# Nanobody substitutions against a universal stress protein

The target is a universal stress protein from Actinomycetes: MTVVVAQLSTPEGREALSTAAAEAVRRHVDLAVVVADTQDPSDADADGLDEVTARVADGGTTLVRHPATGDLAEDLVAVAESTGAELIVIGLRRRSPVGKLILGTNAQRILLDAPCPVLAVKPERP

The starting nanobody, numbered sequentially along its chain, is: QVQLVETGGGLVQPGGSLKLSCAASGSISSDYVLGWYRQAPGKQRELVATMFRHTLLDSEDSVKGRFTISRDNAKNTVYLQMNSLKPEDTAVYYCNAFRLGSGGEDYWGQGTQVTVSS

Co-folded model of the target and the binder:
């Protein structure tokens, strides 16, 4: 049993990771992280996972890394299936669209294909 | 093709309630994101609430706790229950259905006027 999330270096990705960690601790399940964006050498804080790892360990659970294969939506769904996930957490960008919500392609595929509930979060407004 | 028709708008006093209905012609399968948007005079259209299947995806902060989006699949209808209405809720309310997946179909209703005034 897990909560599943991707590690991404976007504001919405960081919000999703933080929320997923809190959910995993609350549910007493492991946090399964698809490591999709550890590639940025200028991210001096690759320990964004180190901090989250410590936080979930302090909460009595474990962060488990899963490698990305280049198709984020497929990777998240596959990890959710293989780990018996209770929840997938995804980040949505805040947009100021003329008249509608816009969902990115990965978000749409995850919503359609997820084997479990999906929680969508957005970054806090400044 | 989907056509959306909103009903239930009207004039109401502050603190009152209204329930908007959006009847769809044609099939709105489980792969549609359903939503309510509003546009006040002189303002841009803004999201009020959206849902996918039985999950609230997003809701405008000022309506959280007061407005509830829901659907009745048997009646092919989407609802917006609006409670504790305020003058700033005055707007034309639009129903939207957006199909997820390749090609992304997007449908809008004509809108229904909600006026909150003492």
């Amino acid at each position: 049993m897990t909560v599943v999330v991707a590690q991404l270096s976007t504001p919405e990705g960081r919000e999703a990771l933080s929320t997923a960690a809190a959910e995993a601790v609350r549910r007493h399940v492991d946090l399964a992280v698809v490591v999709a964006d550890t590639q940025d050498p200028s991210d001096a804080d690759a320990d964004g996972l180190d901090e989250v790892t410590a936080r979930v360990a302090d909460g009595g659970t474990t962060l488990v890394r899963h490698p990305a294969t280049g198709d984020l939506a497929e990777d998240l769904v596959a990890v959710a299936e293989s780990t018996g996930a209770e929840l997938i957490v995804i980040g949505l960008r805040r947009r100021s669209p003329v008249g509608k919500l816009i969902l990115g392609t990965n978000a749409q595929r995850i919503l359609l294909d997820a084997p479990c509930p999906v929680l969508a979060v957005k970054p806090e407004r400044p | 093709q989907v056509q959306l028709v909103e009903t239930g708008g009207g004039l109401v006093q502050p603190g009152g309630s209204l329930k908007l209905s959006c009847a769809a012609s044609g099939s709105i399968s489980s792969d549609y994101v359903l939503g309510w948007y509003r546009q006040a005079p002189g303002k841009q259209r803004e999201l009020v609430a959206t849902m996918f299947r039985h999950t609230l995806l997003d809701s405008e902060d000022s309506v959280k706790g007061r407005f509830t989006i829901s659907r009745d699949n048997a009646k092919n209808t989407v609802y917006l229950q609006m409670n504790s209405l305020k003058p700033e809720d005055t707007a034309v309310y639009y129903c939207n259905a957006f199909r997820l997946g390749s090609g992304g179909e997007d449908y809008w209703g004509q809108g229904t006027q909600v006026t909150v005034s003492s």

All structures here are computer models, and all binding outcomes are predictions drawn from them, not measurements.

## Y32H and F98L

How do Y32H and F98L change binding? They boost predicted binding, and this mutant becomes the current lead. In the binder's CDR1, neither Tyr32 nor His32 holds a lasting contact. In CDR3, Phe98 grazes target Lys100 and Gln108, while Leu98 touches nothing consistently. The contacts do not explain the gain.

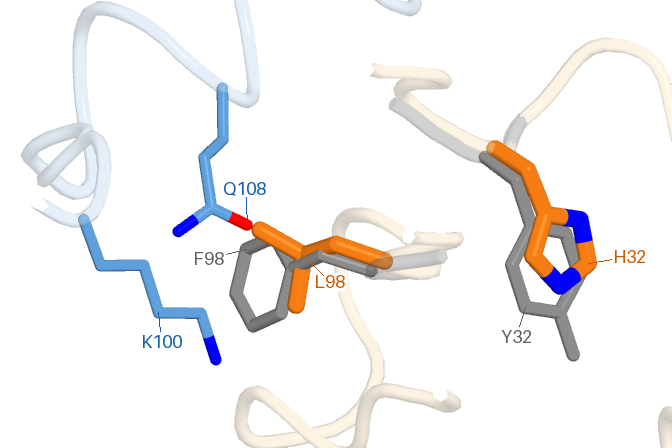
Y32H and F98L with target Lys100 and Gln108, showing old side chains in gray, new ones in orange and target residues in blue. Here and below, any dashes link polar atoms that lie close in one sampled model; some don't hold up in repeat predictions, and the text doesn't count them.

## L57V

Is the L57V mutant worse at binding than the current lead? Yes, it is predicted to be far worse. In CDR2, Leu57 rests against target Leu101 and Leu111, but with valine no reliable complex emerges. The shorter, beta-branched side chain may fit these leucines poorly.

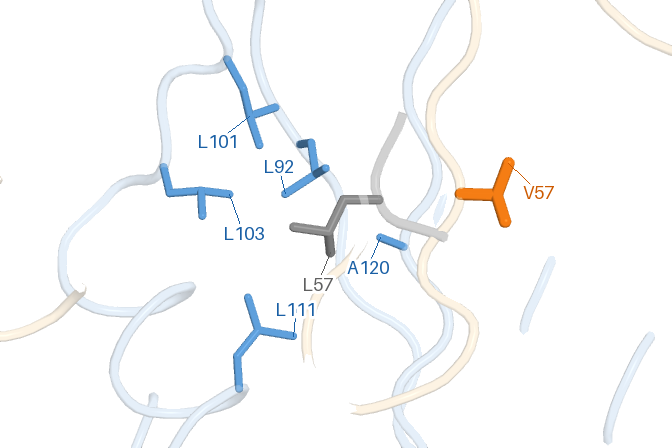
L57V overlaid on the lead's pose, with target Leu92, Leu101, Leu103, Leu111 and Ala120.

## R53L

What would you expect from R53L? Expect much weaker binding. Arg53 in CDR2 only brushes target Leu111 and Leu112, so leucine might seem a natural match, yet the mutant cannot be placed with confidence. Such light contacts leave the loss unexplained.

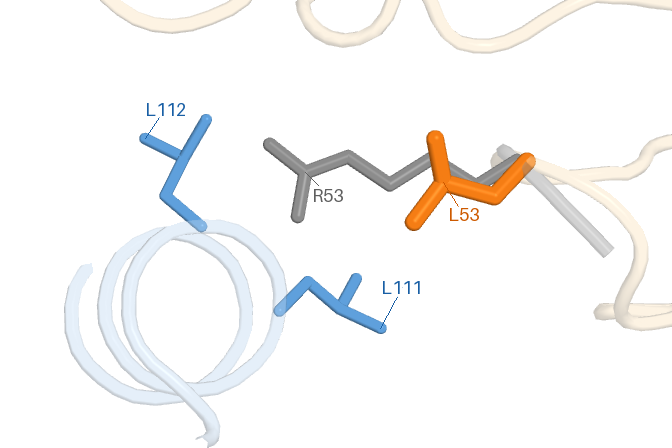
R53L overlaid on the lead's pose, with target Leu111 and Leu112.

## L57I and G104W

Do L57I and G104W make a stronger or weaker binder than the current lead? Far weaker, by prediction. Binder Leu57 lies against target Leu101 and Leu111, and Gly104 in CDR3 skims target Lys100; the mutant has no dependable placement. Altered branching or a bulkier, less flexible loop could be responsible.

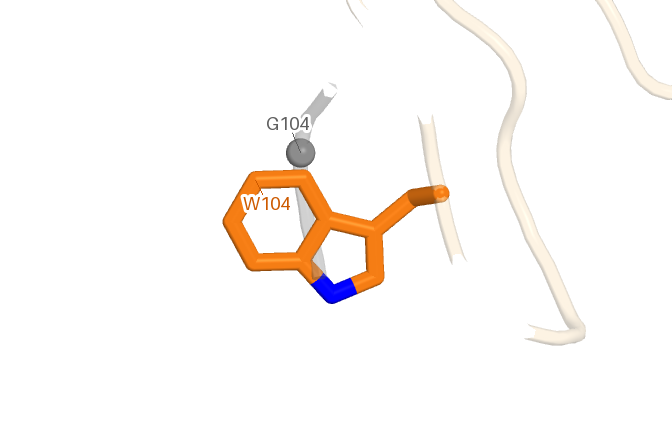
G104W overlaid on the lead's pose, with no target residue close enough to draw.

## F52N and L57I

What do F52N and L57I do to binding? They sharply erode predicted binding. In CDR2, Phe52 and Leu57 both cover target Leu111, and the mutant's position is uncertain. Polar asparagine probably suits that greasy surface poorly, though its effect cannot be separated from isoleucine's.

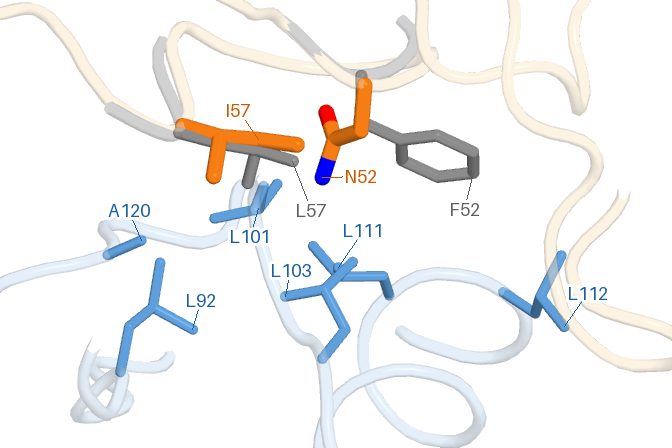
F52N and L57I overlaid on the lead's pose, with target Leu92, Leu101, Leu103, Leu111, Leu112 and Ala120.

## L100I

Is L100I worse at binding than the current lead? Yes, far worse in the model. Leu100 in CDR3 nestles among target Leu103 and the helix residues Gln108, Leu111 and Leu112. Isoleucine gives no trustworthy complex despite its similar size and hydrophobicity, which suggests that shape matters here.

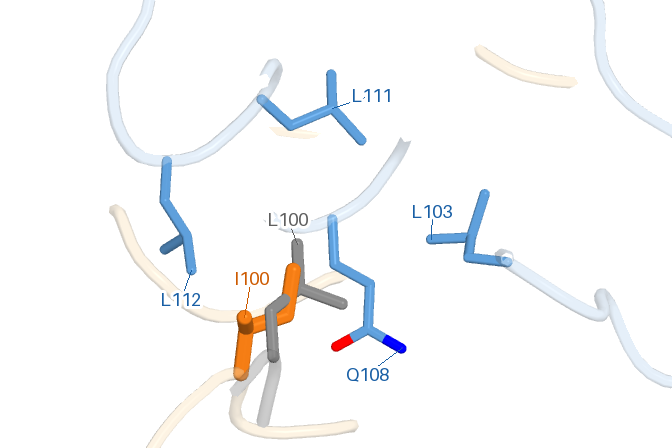
L100I overlaid on the lead's pose, with target Leu103, Gln108, Leu111 and Leu112.

## F52L and G101A

What would you expect if F52L and G101A were applied together? Expect much weaker binding. Binder Phe52 meets target Leu111, and the Gly101 backbone in CDR3 hydrogen-bonds to target Gln108. The mutant finds no clear placement, perhaps because it loses the aromatic ring, glycine's backbone freedom, or both.

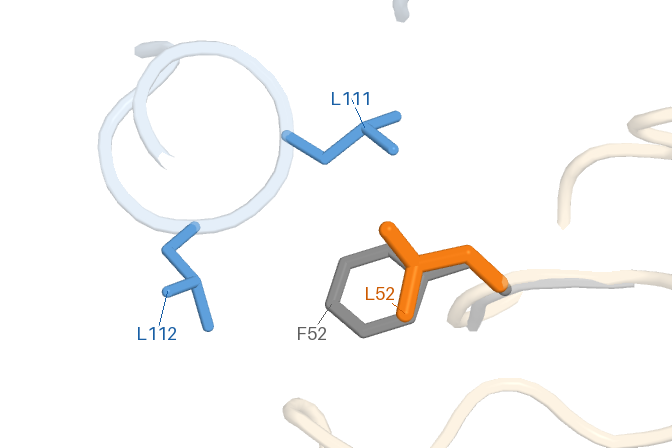
F52L overlaid on the lead's pose, with target Leu111 and Leu112.

## G101R

Is G101R a stronger or weaker binder than the current lead? It is computed to be far weaker. With no reliable complex, the fate of the backbone hydrogen bond to target Gln108 is unknown. Both alanine and arginine appear in poor mutants, so this spot may leave little room for a side chain, although only arginine is tried alone.

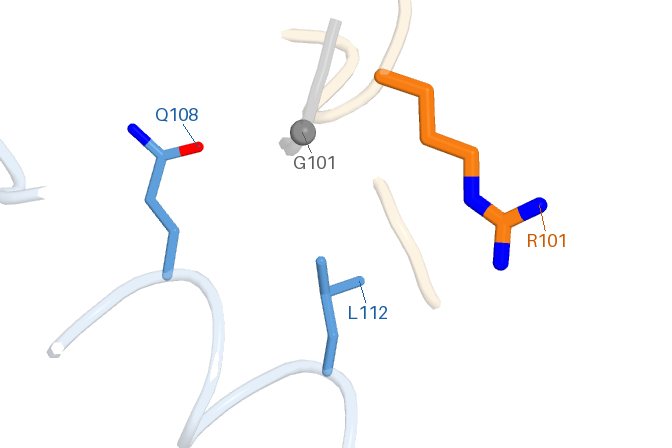
G101R overlaid on the lead's pose, with target Gln108 and Leu112.

## D58A

How does D58A change binding? It boosts predicted binding and joins Y32H and F98L in the current lead. Asp58 in CDR2 forms a salt bridge with target Lys122, whereas Ala58 merely grazes target Ala120.

The gains lie nearby. Binder Thr55 now meets target Pro117, while binder Leu57 rests on target Val118 and forms a backbone-to-backbone hydrogen bond with Ala120. A small, neutral residue apparently lets CDR2 settle along the target's strand, outweighing the lost salt bridge.

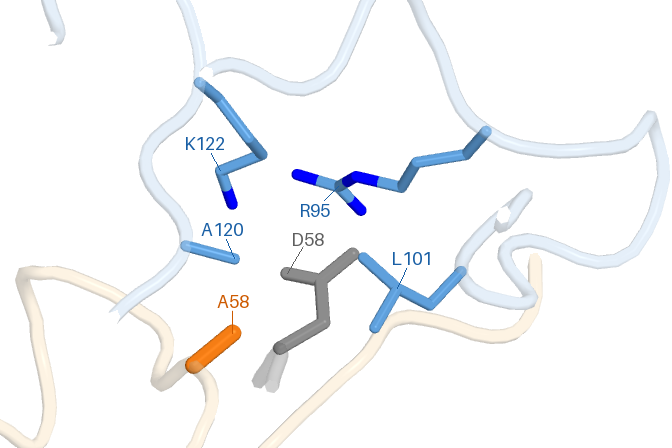
D58A with target Arg95, Leu101, Ala120 and Lys122.

## A58D and L98H

Is the mutant with A58D and L98H worse at binding than the current lead? Yes, it is predicted to be worse. Binder Asp58 forms salt bridges with target Arg95 and Lys122, and binder Leu57 regains target Leu101. However, CDR2 loses its packing against target Pro117 and Val118, and framework Tyr37 loses its hydrogen bond to the Leu101 backbone. Binder His98 also lacks leucine's light touch on target Leu103. The added charge pairs seem not to repay these losses.

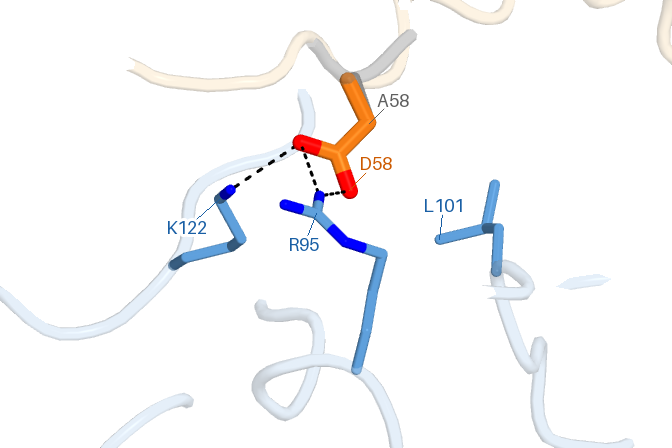
A58D with target Arg95, Leu101 and Lys122, the earlier binder overlaid on the mutant's pose.

## A58D and L98D

What would you expect from A58D with L98D? Expect far weaker binding. Binder Ala58 and Leu98 lightly touch target Ala120 and Leu103, respectively, while the mutant cannot be positioned reliably. It differs from the previous mutant only at position 98, suggesting that a negative charge near target Leu103 is especially unwelcome.

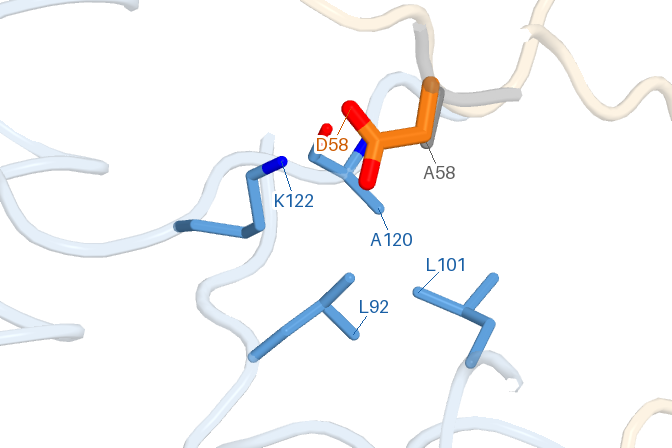
A58D overlaid on the lead's pose, with target Leu92, Leu101, Ala120 and Lys122.

## R53G

Is R53G a stronger or weaker binder than the current lead? Much weaker, the model predicts. Binder Arg53 still only skims target Leu111 and Leu112, yet glycine, like leucine, yields no convincing complex. Arginine may support the shape of CDR2, though the contacts do not show this.

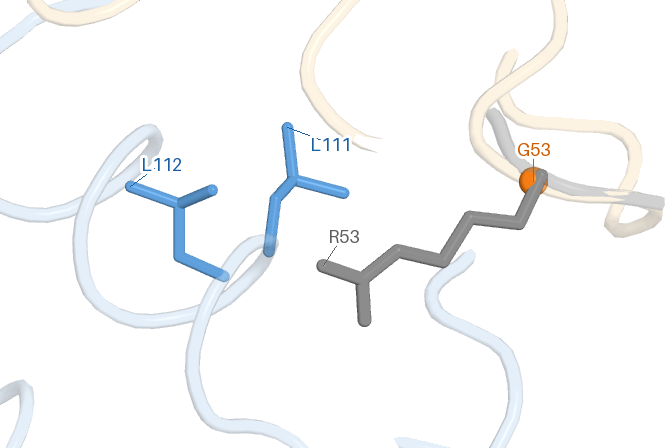
R53G overlaid on the lead's pose, with target Leu111 and Leu112.

## L98M and S102P

How do L98M and S102P affect binding? They boost predicted binding, and both enter the current lead. Binder Met98 sits against target Leu103, which Leu98 only grazes, and framework Gln44 gains a hydrogen bond to the backbone of target Pro97. Neither serine nor proline at binder position 102 makes a lasting contact. Methionine's reach may help, as may proline stiffening CDR3, but neither substitution is tested alone.

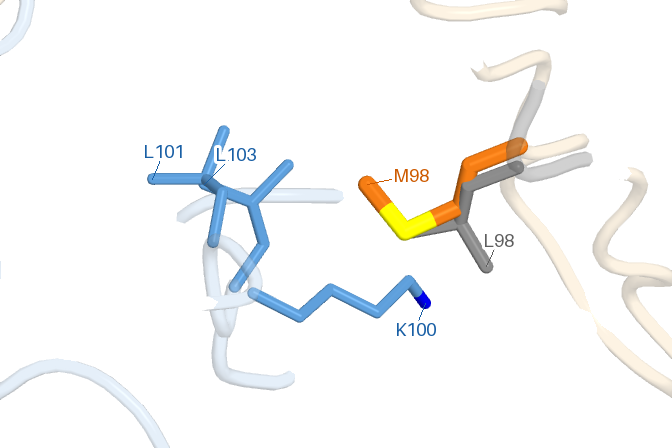
L98M with target Lys100, Leu101 and Leu103.

## H54G

Is H54G worse at binding than the current lead? Yes, far worse by prediction. His54 in CDR2 has no stable contact with the target, yet the mutant's placement is unresolved. The contacts offer no explanation; glycine might loosen the loop.

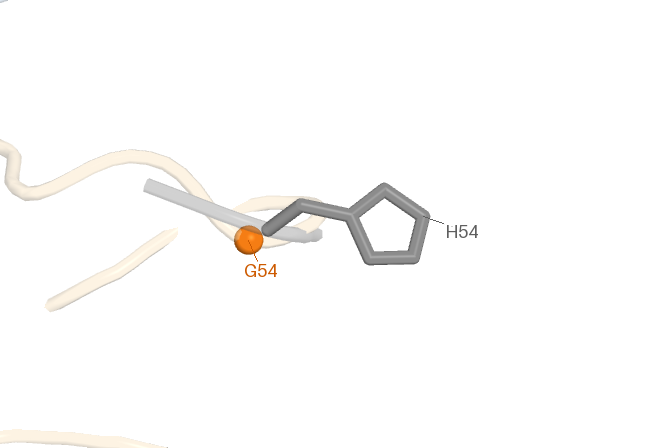
H54G overlaid on the lead's pose, with no target residue close enough to draw.

## A58D

What would you expect from A58D alone? Expect weaker binding. Binder Ala58 brushes target Leu92 and Ala120. Aspartate restores the salt bridge to target Lys122, and framework Leu47 meets target Leu101, but binder Gln44, Thr55 and Leu57 lose their respective contacts with target Pro97, Pro117 and Val118. This supports the idea that aspartate holds CDR2 in a less favorable position.

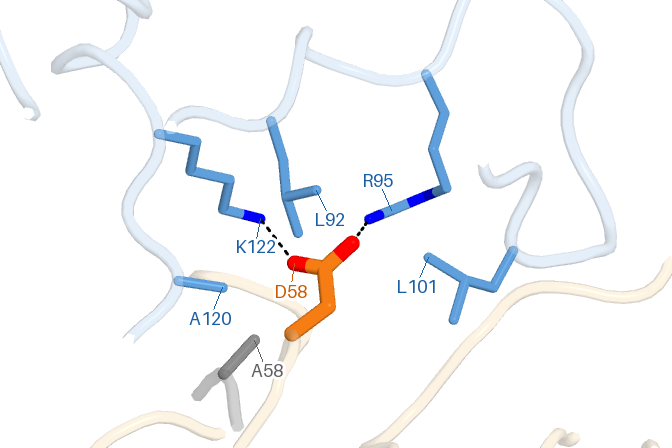
A58D with target Leu92, Arg95, Leu101, Ala120 and Lys122.

## What this target wants

The best design carries Y32H, D58A, F98M and S102P and is predicted to bind far better than the start, with a confidently modeled interface: QVQLVETGGGLVQPGGSLKLSCAASGSISSDHVLGWYRQAPGKQRELVATMFRHTLLASEDSVKGRFTISRDNAKNTVYLQMNSLKPEDTAVYYCNAMRLGPGGEDYWGQGTQVTVSS

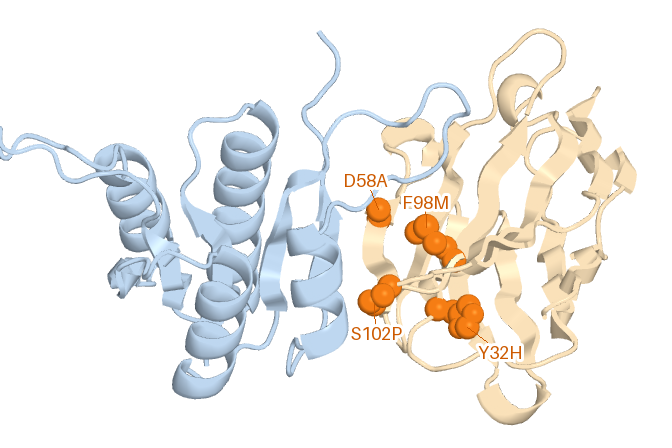
The whole final complex, with the target pale blue, the binder pale orange and side chains that differ from the start as orange spheres.

The predictions favor closely fitted hydrophobic side chains over the target's leucines: binder Phe52 and Leu57 on Leu111, binder Leu100 on Leu111 and Leu112, and probably a flexible, nonpolar residue such as Met98 on Leu103. They also favor small, neutral Ala58, with CDR2 lying along target Pro117, Val118 and Ala120.

Polar contacts surround this core. Binder Gly101, Tyr37 and Gln44 hydrogen-bond to target Gln108, Leu101 and Pro97, respectively. Binder Asp106 pairs with target Lys100, Glu60 with target Arg95 and Lys122, and Asp61 with Lys122, although no mutant tests these acids.

The predictions disfavor beta-branched replacements for binder Leu57 and Leu100, aspartate at 58 or 98, and bulk at 101. They also favor keeping binder Arg53 and His54, however little these appear to touch the target.